Biochemist: The target is a bacterial antibiotic biosynthesis monooxygenase.

Target sequence: MSELTVIVQAKAKPGKEAALEKAWRAIIAPTYNEPGCLRYLLHRAVEDPALFISIERWASKEAIDQHMATPHIQSLLKQVPDLVAGVPQIQIFESLSEGRSEKGKI

Starting minibinder: NIFDEILDALERMMRRYKGTPAYRVIKAFYNLVKEFKNEVEEEEEDEEEEEEEEVLLQFILFLLRIIIRLAQ

In silico complex, binder last:
Amino acid sequence: MSELTVIVQAKAKPGKEAALEKAWRAIIAPTYNEPGCLRYLLHRAVEDPALFISIERWASKEAIDQHMATPHIQSLLKQVPDLVAGVPQIQIFESLSEGRSEKGKI
Amino acid sequence: NIFDEILDALERMMRRYKGTPAYRVIKAFYNLVKEFKNEVEEEEEDEEEEEEEEVLLQFILFLLRIIIRLAQ
Repeated sequence: MSELTVIVQAKAKPGKEAALEKAWRAIIAPTYNEPGCLRYLLHRAVEDPALFISIERWASKEAIDQHMATPHIQSLLKQVPDLVAGVPQIQIFESLSEGRSEKGKI
Repeated sequence: NIFDEILDALERMMRRYKGTPAYRVIKAFYNLVKEFKNEVEEEEEDEEEEEEEEVLLQFILFLLRIIIRLAQ
């Protein structure tokens, strides 16, 4: 089972920037408690206050399944149609490792 | 309607993946789609623009695509 990187990108609807940030921040602490969560890093775009990404590391595909099924993620998903413009993007990557440096890890 | 077709597909997936880790996430999505269906039905008596329903449908189909990829 190889570790996976997940990138989630979402743009807030006009006027919903603070609400989206608040809702997304609320799931971070429960996500850290998930055994399969290795990293969970929320970011906002420097030049667009409505654009957010999370950069995530998961122990396995099963860990991502379990994450998606948690109550805290289900609660967030219910809010997405009200907070997010269009459809969020979720992409799943395997690492293409080059060396063992701490700089090569997220 | 389209929500009923999606729910039927998720029920078939729940049977196919019963006893696997994927079952839990498929069931969670089934419940989420049911909730979205109930919200739309409360608004269907308003003949307003269908833009919000179309975006909701695209979001649901996007989630379904993700769960199918994870189940494999």

All structures and outcomes discussed here are computed predictions, not laboratory measurements.

What does the binder mutation R24K do in the first round?

Structural biologist: R24K leaves computed binding about where it was. Arginine and lysine at this helix 2 position both rest against the target's A69, so one long, positive side chain seems able to stand in for the other. The starting design remains the baseline.

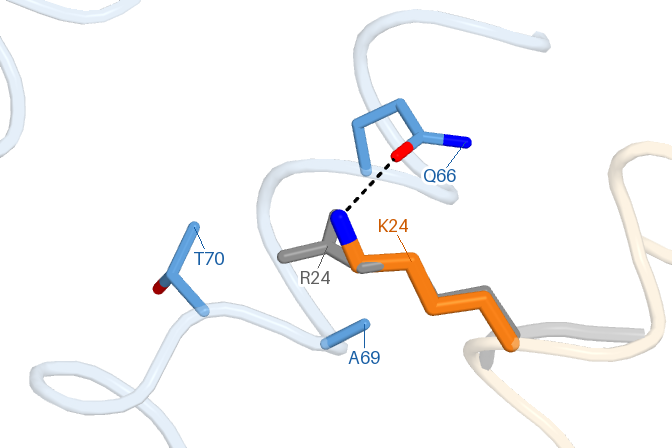
R24K near target Q66, A69 and T70, with the old side chain gray, the new one orange and target residues blue. These views use one predicted model apiece and draw its polar contacts as dashes; a bond that most other predictions lack is treated as absent in the text.

Biochemist: What about F36Y, further along that helix?

Structural biologist: With F36Y, predicted affinity is far lower, so the binder keeps F36. Its ring lies against the target's K78 and P81. The added hydroxyl may be hard to accommodate there, but the variant has no reliable modelled pose to confirm that.

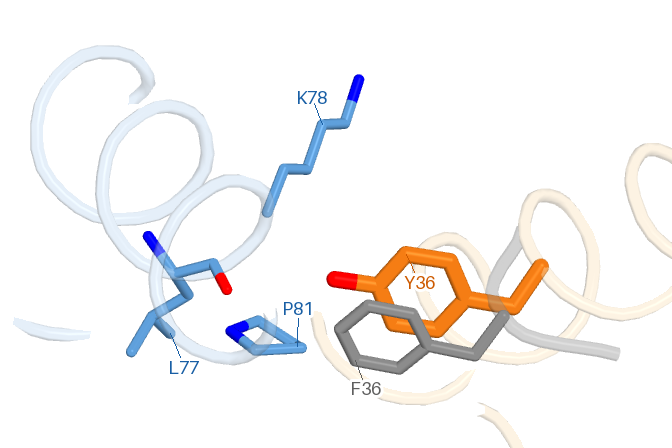
F36Y with target L77, K78 and P81.

Biochemist: How does F62R fare?

Structural biologist: F62R ranks far lower and is dropped. From helix 3, the phenylalanine covers the target's V87, P88, Q89 and I90, where a loop runs into a strand. The arginine variant cannot be placed with confidence; a charged group probably suits this largely nonpolar stretch poorly.

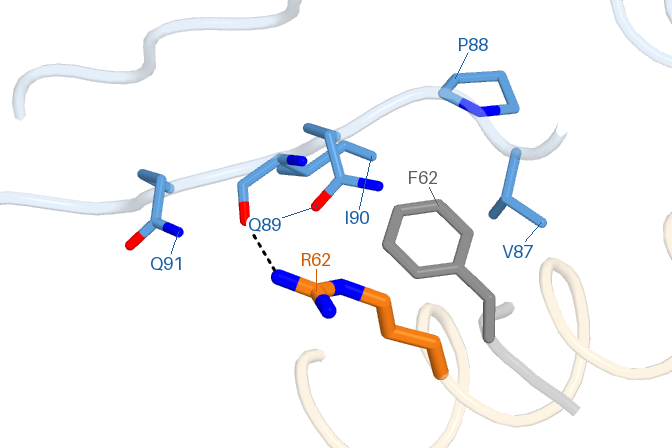
F62R with target V87, P88, Q89, I90 and Q91.

Biochemist: And F29A, back on helix 2?

Structural biologist: F29A is predicted to be very damaging, and the baseline stands. The phenylalanine meets the target's M68, a favorable pairing of aromatic ring and methionine. No dependable pose emerges with alanine, whose methyl group is presumably too small to fill the space.

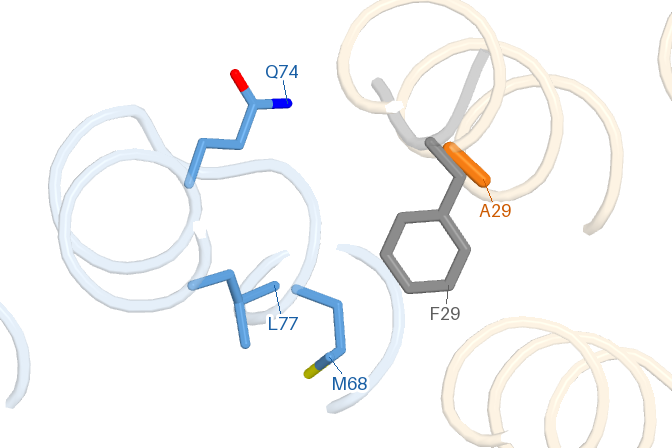
F29A with target M68, Q74 and L77.

Biochemist: What happens with V55H?

Structural biologist: Computed binding goes up, and V55H enters the baseline. Valine at this helix 3 position touches only the target's G86. Histidine keeps that contact, reaches P81 and hydrogen-bonds to the target backbone at V84 and G86. Loops often leave backbone groups available to a polar side chain, which may explain the gain.

Elsewhere, binder F59 picks up target L77, and the backbone of binder L70 bonds to target K61. Binder E35 and F62 lose their packing against target K78 and Q89, respectively.

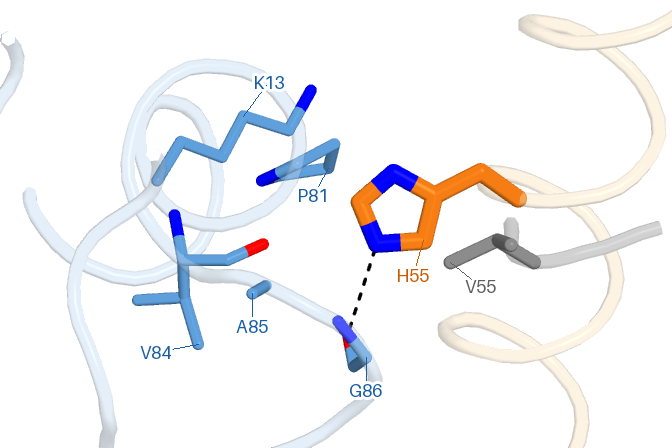
V55H with target K13, P81, V84, A85 and G86.

Biochemist: How does A22L compare with that baseline?

Structural biologist: The A22L variant is expected to be a stronger binder and is carried forward. Its own contacts don't explain why, since alanine and leucine here on helix 2 both only graze the target's D65.

The effect may be indirect. Binder F29 gains target Q74 and binder I66 gains target M68, although binder R24 loses a hydrogen bond to target Q66 and binder A28 leaves target A69.

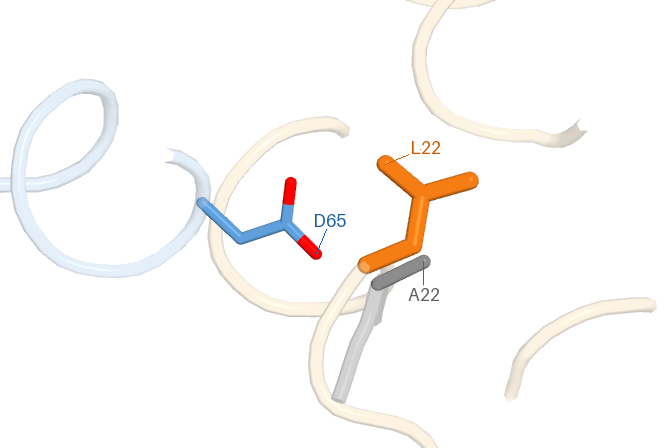
A22L with target D65.

Biochemist: What does the round with L32M show?

Structural biologist: L32M ranks lower, so leucine stays. From helix 2, it sits against the target's L77 and K78. Methionine keeps both and adds Q74, but binder F29, F36 and F59 lose target M68, P81 and P88, respectively. The branched leucine may seat those surrounding rings better than a longer, flexible chain does.

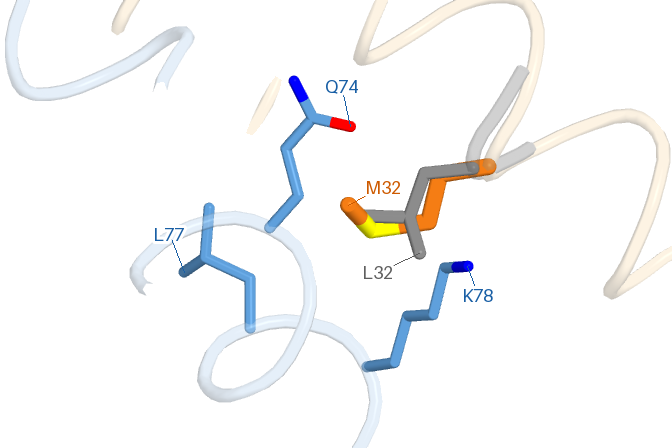
L32M with target Q74, L77 and K78.

Biochemist: And F29R?

Structural biologist: Computed binding goes down sharply with F29R, which is discarded. In this baseline the ring contacts the target's M68, Q74 and L77, while the arginine variant has no trustworthy placement. Taken with alanine, this suggests that the site needs bulk that is also nonpolar.

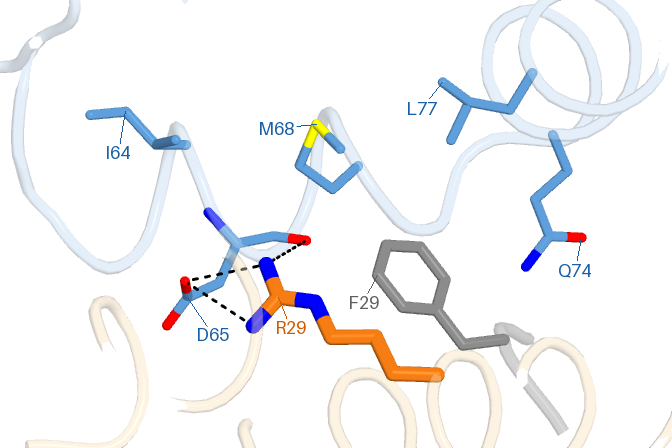
F29R with target I64, D65, M68, Q74 and L77.

Biochemist: What is the result for F59N, on helix 3?

Structural biologist: The F59N variant is expected to be a much weaker binder and is set aside. The phenylalanine occupies a hydrophobic patch formed by the target's L77, V80, P81 and P88. Small, polar asparagine probably cannot cover that surface, though its pose is too uncertain to assign contacts.

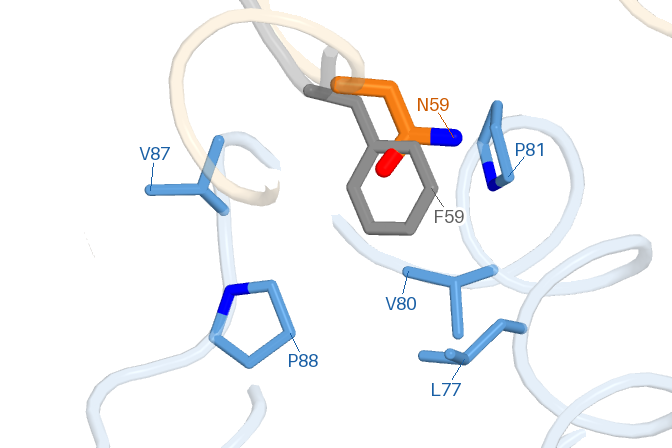
F59N laid onto the earlier design's pose, with target L77, V80, P81, V87 and P88.

Biochemist: Where does P21T land?

Structural biologist: Predicted affinity is higher with P21T, and it joins the baseline. Proline here on helix 2 touches the target's E62. Threonine retains that contact and also meets D65, forming a hydrogen bond with it. A hydroxyl is a good partner for such an acidic patch, which plausibly accounts for the improvement. Meanwhile, binder A28 regains target A69, and binder L63 loses target L77.

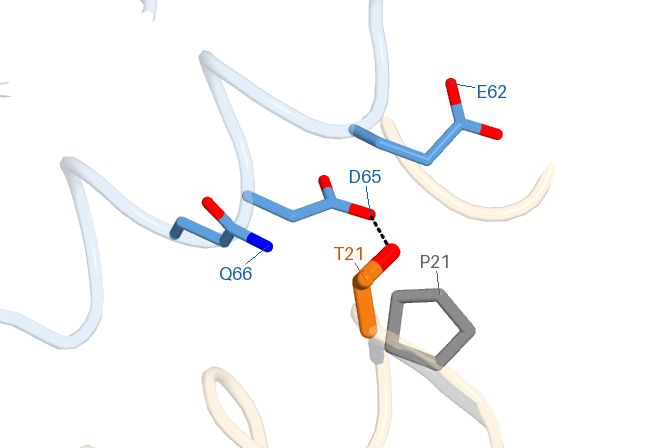
P21T with target E62, D65 and Q66.

Biochemist: What does F62R do on this updated baseline?

Structural biologist: F62R again ranks far lower and is not kept. It removes the ring lying on the target's V87, P88 and I90, and once more no convincing pose results. The mutations adopted in between apparently cannot compensate.

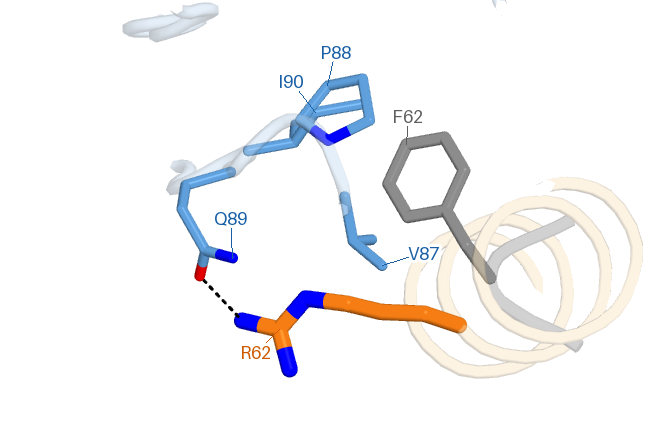
F62R with target V87, P88, Q89 and I90.

Biochemist: And F62L at the same position?

Structural biologist: F62L lowers predicted affinity, so phenylalanine remains. Of the target's V87, P88 and I90, leucine holds only P88. Being hydrophobic seems insufficient here, and spanning all three probably takes the breadth of a ring.

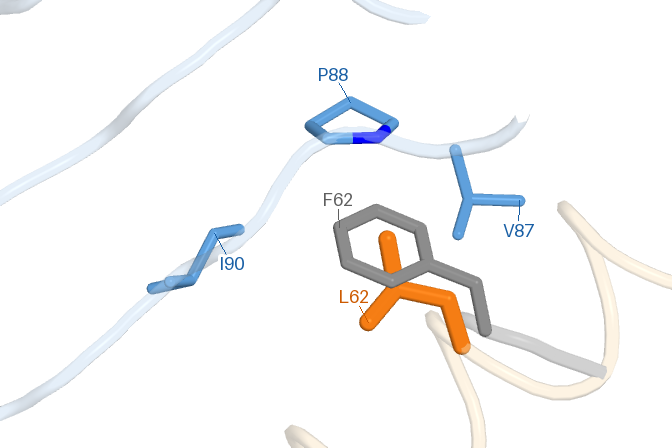
F62L with target V87, P88 and I90.

Biochemist: How about L70W?

Structural biologist: L70W ranks about the same, leaving the baseline unchanged. This helix 3 leucine hydrogen-bonds through its backbone to the target's K61, whereas tryptophan spreads over K61, I64, D65, M68 and I92. However, binder I66 loses target M68 and I90, and binder F29 loses target Q74. The gains and losses may simply cancel.

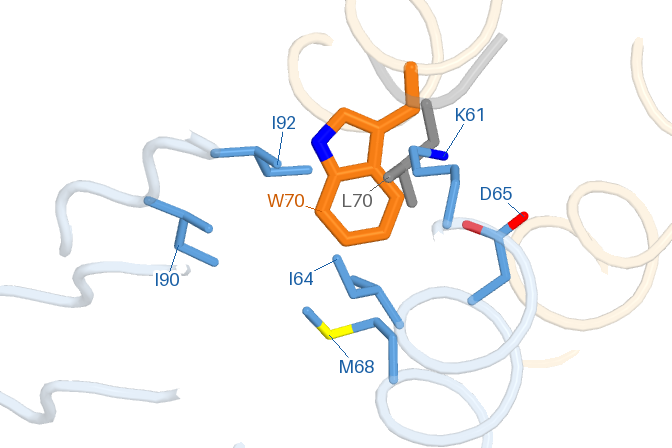
L70W with target K61, I64, D65, M68, I90 and I92.

Biochemist: What comes of I67L?

Structural biologist: I67L is predicted to be tolerated, with no advantage, and is not adopted. Neither side chain at this helix 3 position makes lasting contact with the target, which fits a neutral result. Binder A28 loses target A69 at no evident cost.

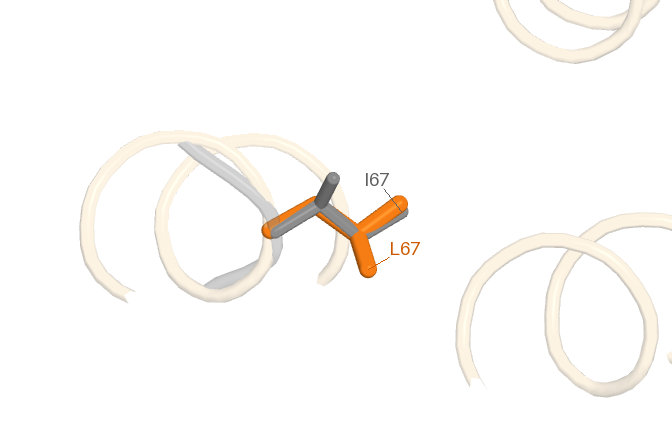
I67L, with no target residue close enough to be drawn.

Biochemist: What about F59Y?

Structural biologist: Computed binding holds roughly steady with F59Y, and the baseline keeps phenylalanine. Tyrosine preserves the contacts with the target's V80, P81 and P88, and trades packing against L77 for a hydrogen bond to its backbone. Set beside asparagine, this suggests that the ring is what matters, and that a hydroxyl is acceptable when it finds a partner.

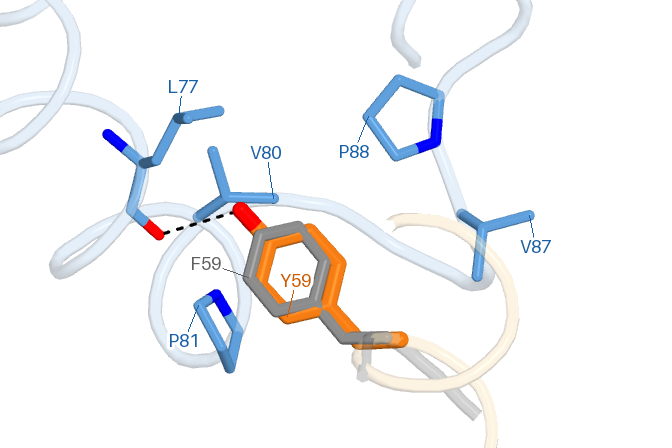
F59Y with target L77, V80, P81, V87 and P88.

Biochemist: And F62V?

Structural biologist: F62V is predicted to be severely damaging and is left out. Valine reaches only the target's V87, giving up P88 and I90. Binder I66 also loses target M68, though binder L63 gains target L77. As with leucine, the side chain seems too small for the surface.

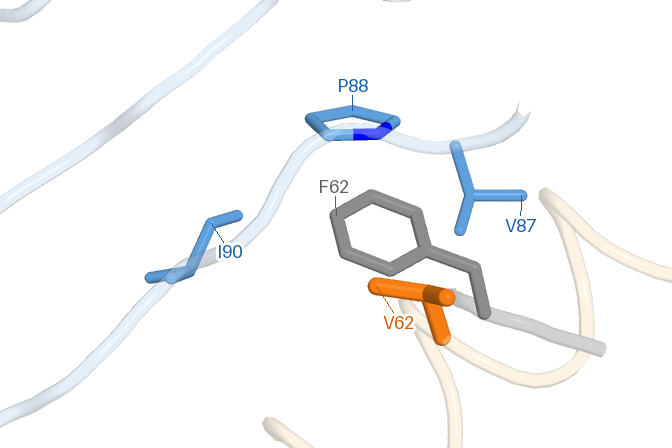
F62V with target V87, P88 and I90.

Biochemist: Which design comes out best overall?

Structural biologist: The one carrying P21T+A22L+V55H. It ranks far higher than the start, and its interface is predicted with confidence.

Final sequence: NIFDEILDALERMMRRYKGTTLYRVIKAFYNLVKEFKNEVEEEEEDEEEEEEEEHLLQFILFLLRIIIRLAQ

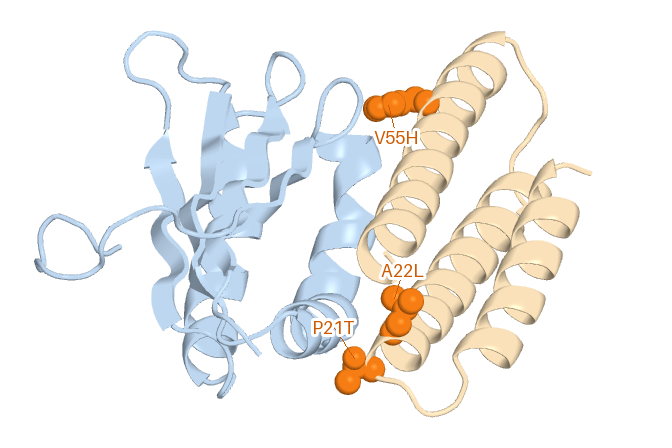
The final complex, with the target pale blue, the binder pale orange and the side chains that differ from the start as orange spheres.

Biochemist: So what does this target want from a binder?

Structural biologist: The predictions favor a hydrophobic face built from two helices. On binder helix 2, F29 covers target M68, Q74 and L77, L32 meets target L77 and K78, and F36 meets target K78 and P81. On helix 3, position 59 suits phenylalanine or tyrosine against target V80, P81 and P88, while F62 spans target V87, P88 and I90.

Around that core, they favor hydrogen-bonding side chains: binder T21 for target D65, and binder H55 for the target backbone at V84 and G86. Leucine is also preferred to alanine at binder position 22, for less clear reasons.

They argue against small or charged replacements at binder positions 29 and 62, asparagine at 59, tyrosine at 36 and methionine at 32. Extra contacts at one position, as with tryptophan at 70, need not raise predicted affinity when other residues lose theirs.